A tyrosine in a loop near the N terminus marks this site on the head decoration protein of Enterobacterales, and an 80-residue minibinder gathers side chains from its first and fourth helices around the ring. All structures and binding outcomes here come from a model, and none has been measured.

Target sequence: MKTSERYPVTQGDVIVNYASSLFDRTEVTAPSLPADVFCGDILDSKTFALFDSSAADAGKPIINLSNMSADGKPKTLVIVDRHVVITDFALRAKDAASKKAALEALTASGDIRLAINADYFKA

Starting binder: SLLLKMLERGLEMVKELKEEFQMSDKEANQLSRIVRALVKAMVKGESEAEFFKRYPKKKIGIRNYQRARWIFKQLVKEFN

This is the structural model for those sequences.
Amino acid sequence: MKTSERYPVTQGDVIVNYASSLFDRTEVTAPSLPADVFCGDILDSKTFALFDSSAADAGKPIINLSNMSADGKPKTLVIVDRHVVITDFALRAKDAASKKAALEALTASGDIRLAINADYFKA
Amino acid sequence: SLLLKMLERGLEMVKELKEEFQMSDKEANQLSRIVRALVKAMVKGESEAEFFKRYPKKKIGIRNYQRARWIFKQLVKEFN
Repeated sequence: MKTSERYPVTQGDVIVNYASSLFDRTEVTAPSLPADVFCGDILDSKTFALFDSSAADAGKPIINLSNMSADGKPKTLVIVDRHVVITDFALRAKDAASKKAALEALTASGDIRLAINADYFKA
Repeated sequence: SLLLKMLERGLEMVKELKEEFQMSDKEANQLSRIVRALVKAMVKGESEAEFFKRYPKKKIGIRNYQRARWIFKQLVKEFN
């Protein structure tokens, strides 16, 4: 089989700009992770699985910034919080419909804004 | 042939990235064009640095620049 590595995503690939470093990121504790998580993963706030908009009783989408192995122990994840501009190219969810739904929900209040012109060198 | 094998693998990686990151058709098609060019360059012995001097971020955008550089590196690992 091929030996390809996972494509690496950094926090700079997700966050383009922020009003204050006090509010752009926060921490949440997952009681356990159902799978390894990587920076850029949009997770369900209840299950910490990749966000799935079709799931019954889905939680809120959260943008994870931590690389963390699932080993059955509680994990503290750094996530995007508020007053930030993000780009979507390095984000992933369960599928395209889920990613679209997540971005709509995440940007609805204006606390997180999606960058419109994606020609951003300044990562 | 080496060219065909590398091309098949490179385009498979574009498909995998498209699915994993829910890339638009436009982005994936652009990346595929770049991957075709980089495979041809690799077969001719061009280095990563040489190829990406001709395909800078300004020309192809930061998103596909990063992805193409990553694909180049993966192909070197698999076919060196």

Each variant is built on, and compared with, the best design so far, called the template. Swaps are always in the binder.

## Variant 1: Q66L+Q74Y

On binder helix 4, Q66 hydrogen-bonds to target D13, while Q74 only grazes target T3, S4 and E5. What happens when both become more hydrophobic?

The pair is predicted to be deleterious, and the model cannot place the binder reliably. Leucine cannot hydrogen-bond to D13, a plausible cost, though the tyrosine may also contribute.

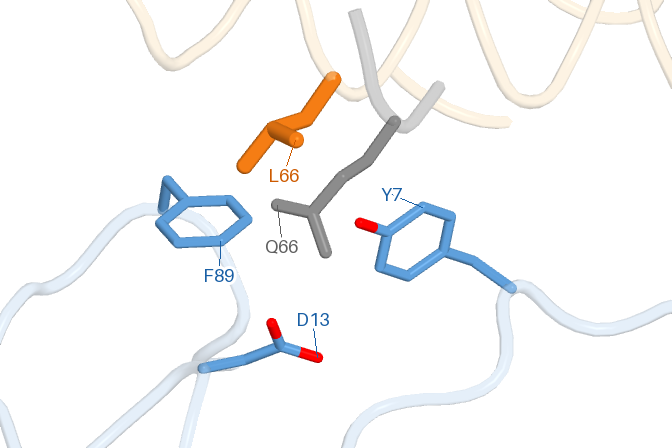
Q66L beside target Y7, D13 and F89, with the old side chain gray, the new one orange and target residues blue. In every panel, a dashed line is a polar contact in that particular model; only those that persist from model to model count as bonds in the text.

## Variant 2: K58I+W70S

The binder's loop residue K58 just brushes target F121, and W70 on helix 4 lies against target R6, Y7 and P8. How do isoleucine and serine fare in their places?

This variant underperforms in silico, leaving the binding geometry uncertain. Serine cannot cover the surface that tryptophan does, so W70S is the likelier cause.

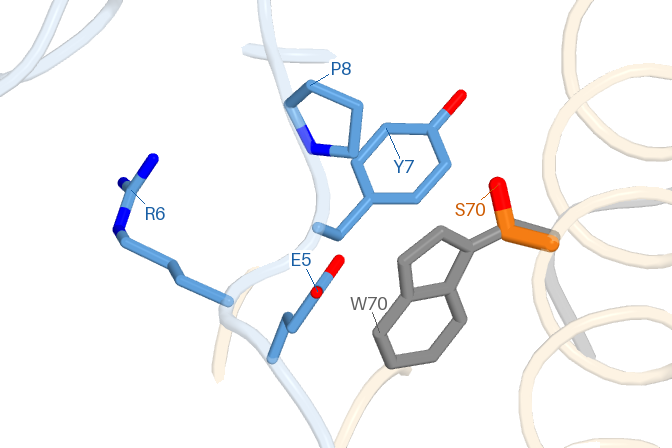
W70S, overlaid on the template's pose, near target E5, R6, Y7 and P8.

## Variant 3: E20I

E20 on binder helix 1 forms salt bridges with target R6 and R92. What does isoleucine do here?

The swap is expected to hurt, and no dependable complex emerges. The two arginines probably need a negative partner, which a hydrocarbon side chain cannot supply.

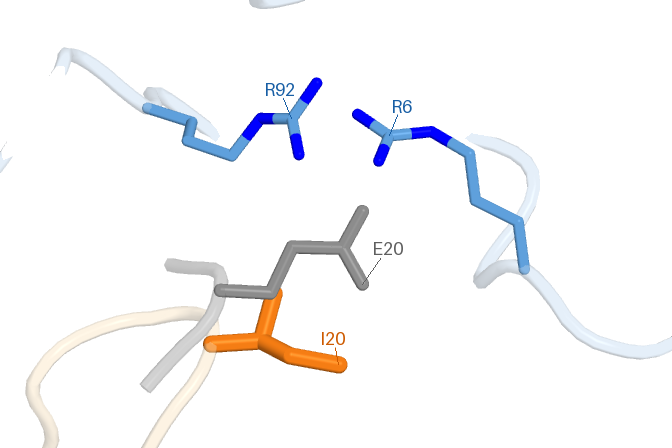
E20I with target R6 and R92.

## Variant 4: L4E+Q22E+Q66R

Binder L4, on helix 1, has no lasting target contact. Q22, in the following loop, hydrogen-bonds to the backbone of target A93 and rests against D95, A96 and K99, while binder Q66 bonds to target D13. What if all three become charged?

The calculation disfavors the combination and settles on no clear pose. Glutamate lacks glutamine's hydrogen-bond donor and may repel target D95, but the three effects cannot be separated.

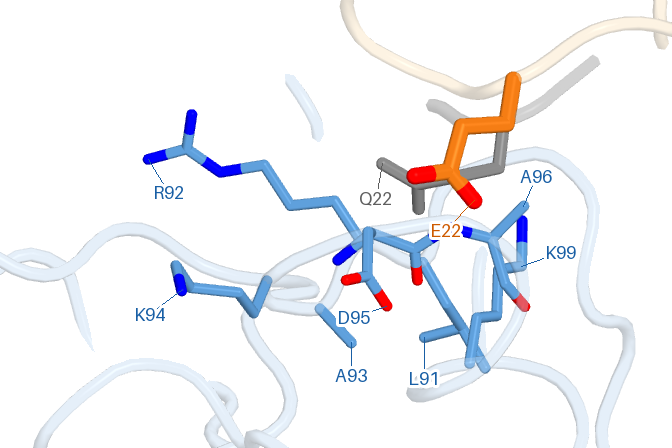
Q22E beside the target stretch from L91 to A96, and K99.

## Variant 5: Q22E+Q66R

With binder L4 left alone, how do the same swaps at Q22, beside target A93 and D95, and Q66, beside target D13, perform?

They are predicted to be deleterious, again without a trustworthy pose. L4E is therefore not needed for the setback, though either remaining swap could be responsible.

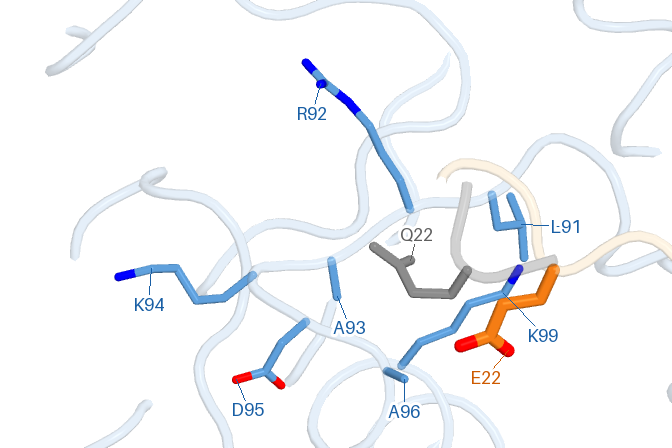
Q22E near target A93, D95, A96 and K99.

## Variant 6: R63H

R63 on binder helix 4 makes a salt bridge with target D88 and leans on F89 and A118. How does a shorter, mostly uncharged histidine compare?

It outperforms arginine in silico by a wide margin, and this variant becomes the template. H63 nestles against target T87 and F89, and binder Q66 gains a hydrogen bond to target Y7. A compact ring seems to fit this surface well enough to outweigh the lost salt bridge.

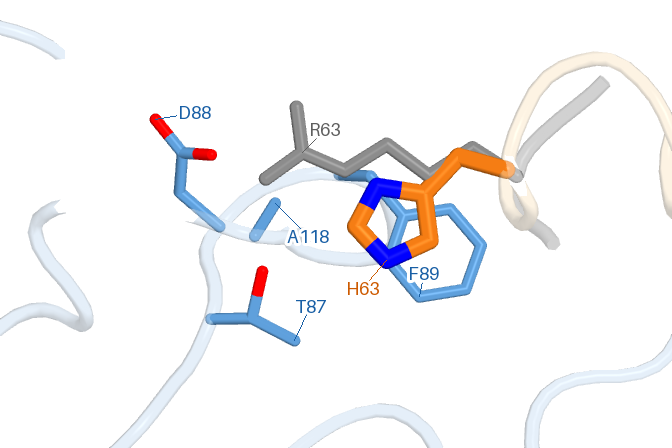
R63H among target T87, D88, F89 and A118.

## Variant 7: F21Y

F21 on binder helix 1 sits against target Y7, V9 and A90, with a backbone hydrogen bond to K99. What follows from adding a hydroxyl to its ring?

The addition is expected to hurt. Y21 keeps those contacts, touches target R92 and hydrogen-bonds to target R6, but binder Q66 loses its bond to target Y7. Fitting a polar group into this largely hydrophobic spot may cost more than the new bond returns.

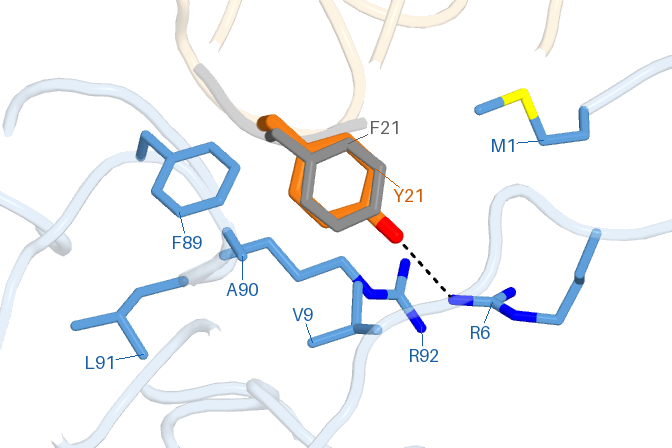
F21Y near target R6, V9, A90 and R92.

## Variant 8: E12D+E20L+R67K

On binder helix 1, E12 has no regular partner and E20 pairs with target R6 and R92. R67, on binder helix 4, touches target Y7 and F89 and hydrogen-bonds to the F89 backbone. What comes of changing all three?

The calculation strongly disfavors this variant, whose placement is unresolved. Losing the E20 charge is a likely cause, as with E20I, and the shorter lysine may also miss the F89 backbone.

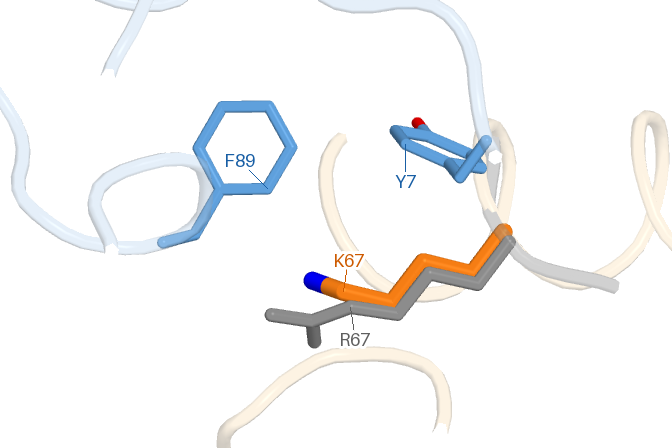
R67K, superimposed on the template's pose, with target Y7 and F89.

## Variant 9: K26E+Q66K

K26 on binder helix 2 makes no persistent contact, and binder Q66 now hydrogen-bonds to target Y7. What is the effect of reversing one charge and adding another?

The pair is predicted to be beneficial and joins the template. K66 forms a salt bridge with target D13 and lies along F89, while binder E16 gains a hydrogen bond to target S4. Since E26 finds no steady partner, the lysine is the more direct explanation, although it is not tested alone.

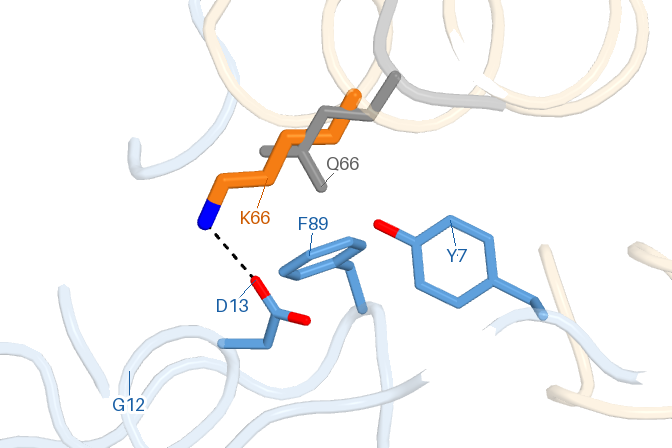
Q66K with target Y7, G12, D13 and F89.

## Variant 10: W70I

Binder W70 covers target R6, Y7 and P8. How does isoleucine, also hydrophobic, serve in its place?

It underperforms badly in silico, with no convincing docked arrangement. Hydrophobicity alone appears insufficient, and this target loop probably needs a broad, flat ring against it.

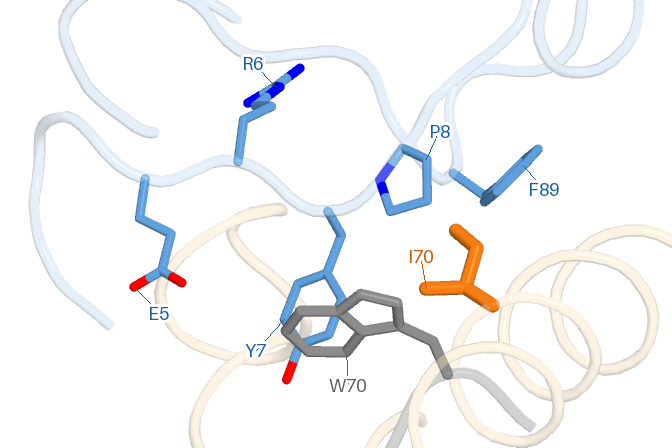
W70I near target E5, R6, Y7, P8 and F89.

## Variant 11: H63R

Binder H63 now hydrogen-bonds to target T87 and also contacts F89, A118 and D119. With K66 in the template, what does restoring arginine do?

The reversal is predicted to be deleterious. R63 forms salt bridges with target D88 and D119 and still touches F89, but leaves T87. Exposed salt bridges often give little net benefit because water competes for the charges, which may explain the preference for histidine.

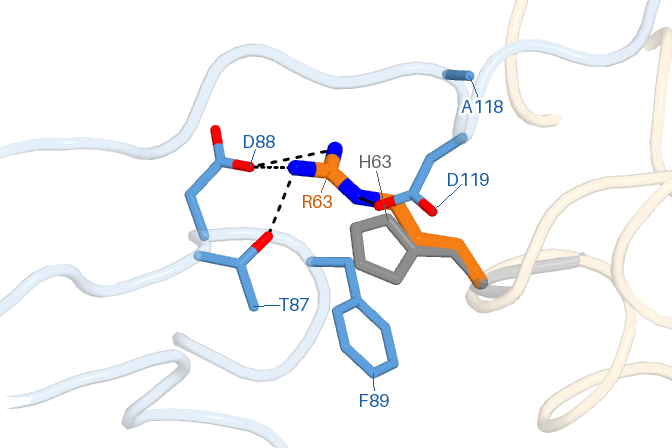
H63R among target T87, D88, F89, A118 and D119.

## Variant 12: Q22R+R67M

Binder Q22 and R67 both hydrogen-bond to the target backbone, at A93 and F89 respectively. How do arginine at 22 and methionine at 67 fare?

Together they are expected to hurt considerably. R22 keeps the glutamine's contacts and adds a bond to the backbone of target K94, whereas M67 touches F89 without bonding to it. Binder H63 and W70 also lose packing against target T87 and R6, respectively. The missing bond at 67 may loosen helix 4, though Q22R could share the blame.

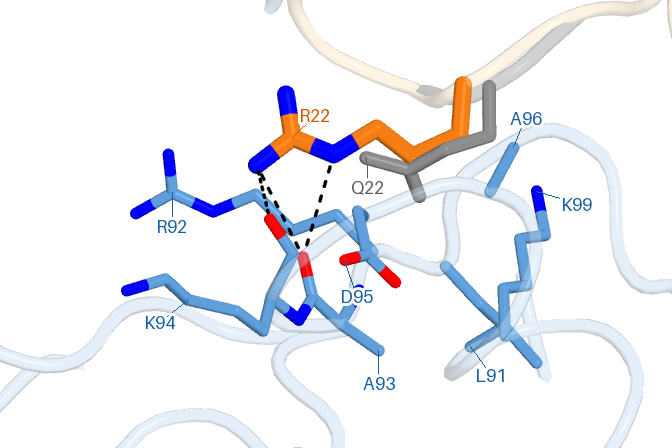
Q22R beside target A93, K94, D95, A96 and K99.

## Variant 13: E16T+L17W+W70F

On binder helix 1, E16 touches target K2 and hydrogen-bonds to S4, while L17 scarcely reaches target Y7. Binder W70 spans target R6, Y7 and P8. What results from resizing all three?

The set is disfavored by the calculation. W17 meets Y7 and F70 retains the tryptophan's partners, but T16 has no stable contact. The lost hydrogen bond, the smaller ring at 70 or crowding at 17 could each account for this.

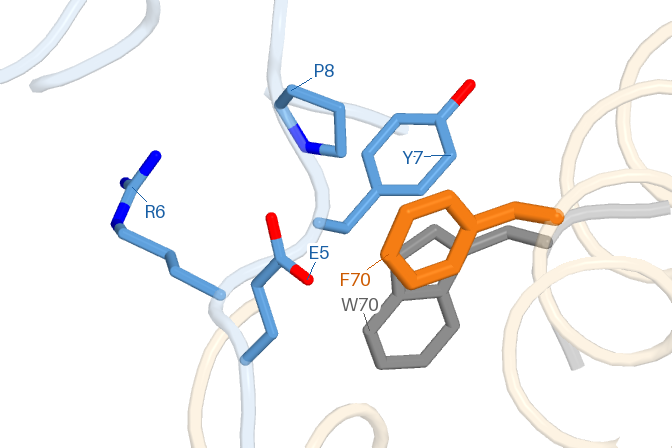
W70F with target E5, R6, Y7 and P8.

## Variant 14: Q22M+E27P

Binder Q22 bonds to the backbone of target A93, while E27, early in binder helix 2, has no consistent contact. What do methionine and proline bring?

These swaps are expected to help, and both enter the template. M22 loses the hydrogen bond but lies across target R92, A93, D95, A96 and K99, and P27 skims target D119 and A123. Binder S24 and E26 gain hydrogen bonds to the backbone of target K122 and A123, although binder E20 loses its bridge to R92 and binder W70 its contact with R6. Proline often suits a helix's first turn and may steady this segment against the target's C terminus.

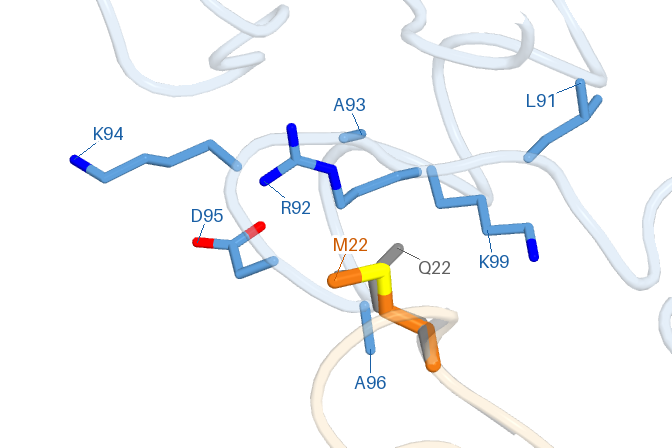
Q22M near target R92, A93, D95, A96 and K99.

## Variant 15: M22Q+A28Y+N29E

Binder M22 rests on the target patch around A93 and A96, while A28 and N29 on helix 2 lack steady partners. What happens when glutamine returns alongside two helix swaps?

The variant outperforms the template in silico and replaces it. Q22 regains its bond to the A93 backbone, binder S24 loses its bond to target K122, and neither Y28 nor E29 engages the target. The restored bond may contribute, but contacts alone do not settle the cause.

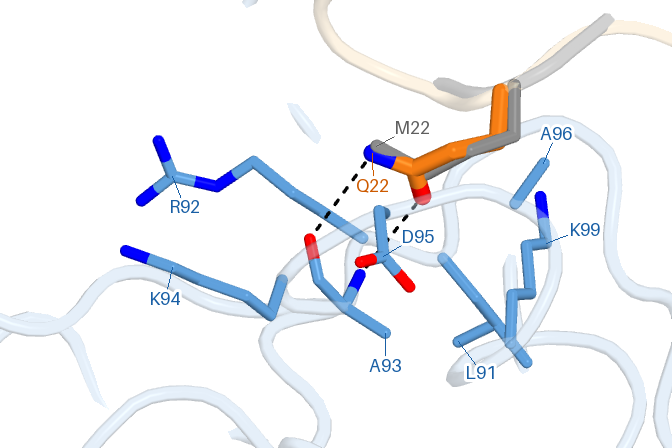
M22Q beside target R92, A93, D95, A96 and K99.

## Variant 16: H63R+K66R

Binder H63 bonds to target T87 and touches F89 and N117, while binder K66 pairs with target D13 and lies along F89. How do two arginines compare?

They are predicted to be strongly deleterious. R66 keeps the lysine's partners, and R63 trades T87 and N117 for a salt bridge with target D88. Binder L17 and Q74 gain contacts with target Y7 and E5, but binder R9 and E16 lose hydrogen bonds to target T3. Losing the histidine probably matters, as in variant 11, and K66R may add to the cost.

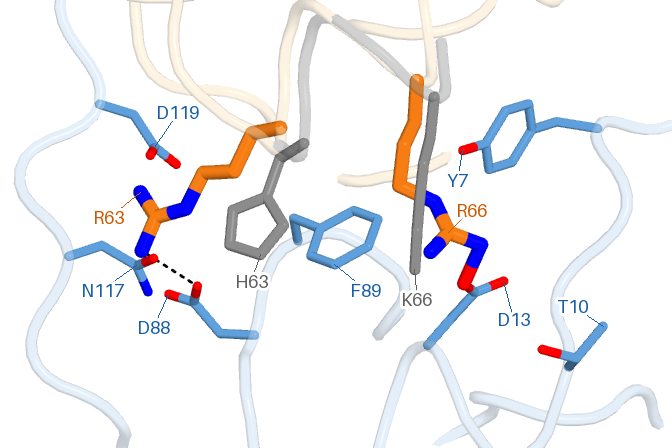
H63R+K66R with target Y7, D13, D88, F89, N117 and D119.

## What the predictions favor

The best design is variant 15, which carries K26E+E27P+A28Y+N29E+R63H+Q66K. It far outperforms the starting binder in silico, and its interface is modelled with confidence.

Final binder: SLLLKMLERGLEMVKELKEEFQMSDEPYEQLSRIVRALVKAMVKGESEAEFFKRYPKKKIGIHNYKRARWIFKQLVKEFN

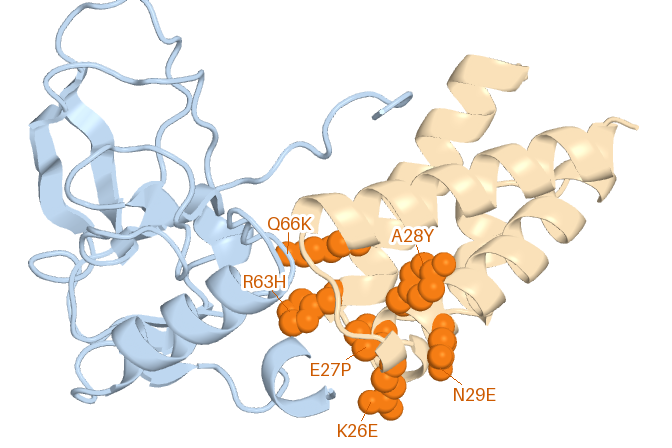
The whole final complex, with the target pale blue, the binder pale orange and side chains that differ from the start as orange spheres.

On binder helix 4, the predictions favor histidine at 63 against target T87 and F89, and tryptophan at 70 over target Y7 and P8, both supported by single swaps. Combined swaps suggest lysine at 66 for target D13 and arginine at 67 for the F89 backbone. Binder K77 pairs with target E5 but is never varied.

On helix 1, they favor glutamate at 20 facing target R6 and R92, and phenylalanine at 21 against target Y7, V9 and A90. With less certainty, they favor glutamate at 16 for target T3 and S4, and an uncharged side chain at loop position 22, where glutamine can bond to the target backbone. Binder residues 24 to 27, including the proline, add a contact with the target's C terminus.

The changes to avoid are hydrophobic replacements at 20, a ring hydroxyl at 21, arginine at 63 and smaller, nonaromatic side chains at 70. In these models, a side chain's fit to the target surface appears to matter more than an extra hydrogen bond or salt bridge.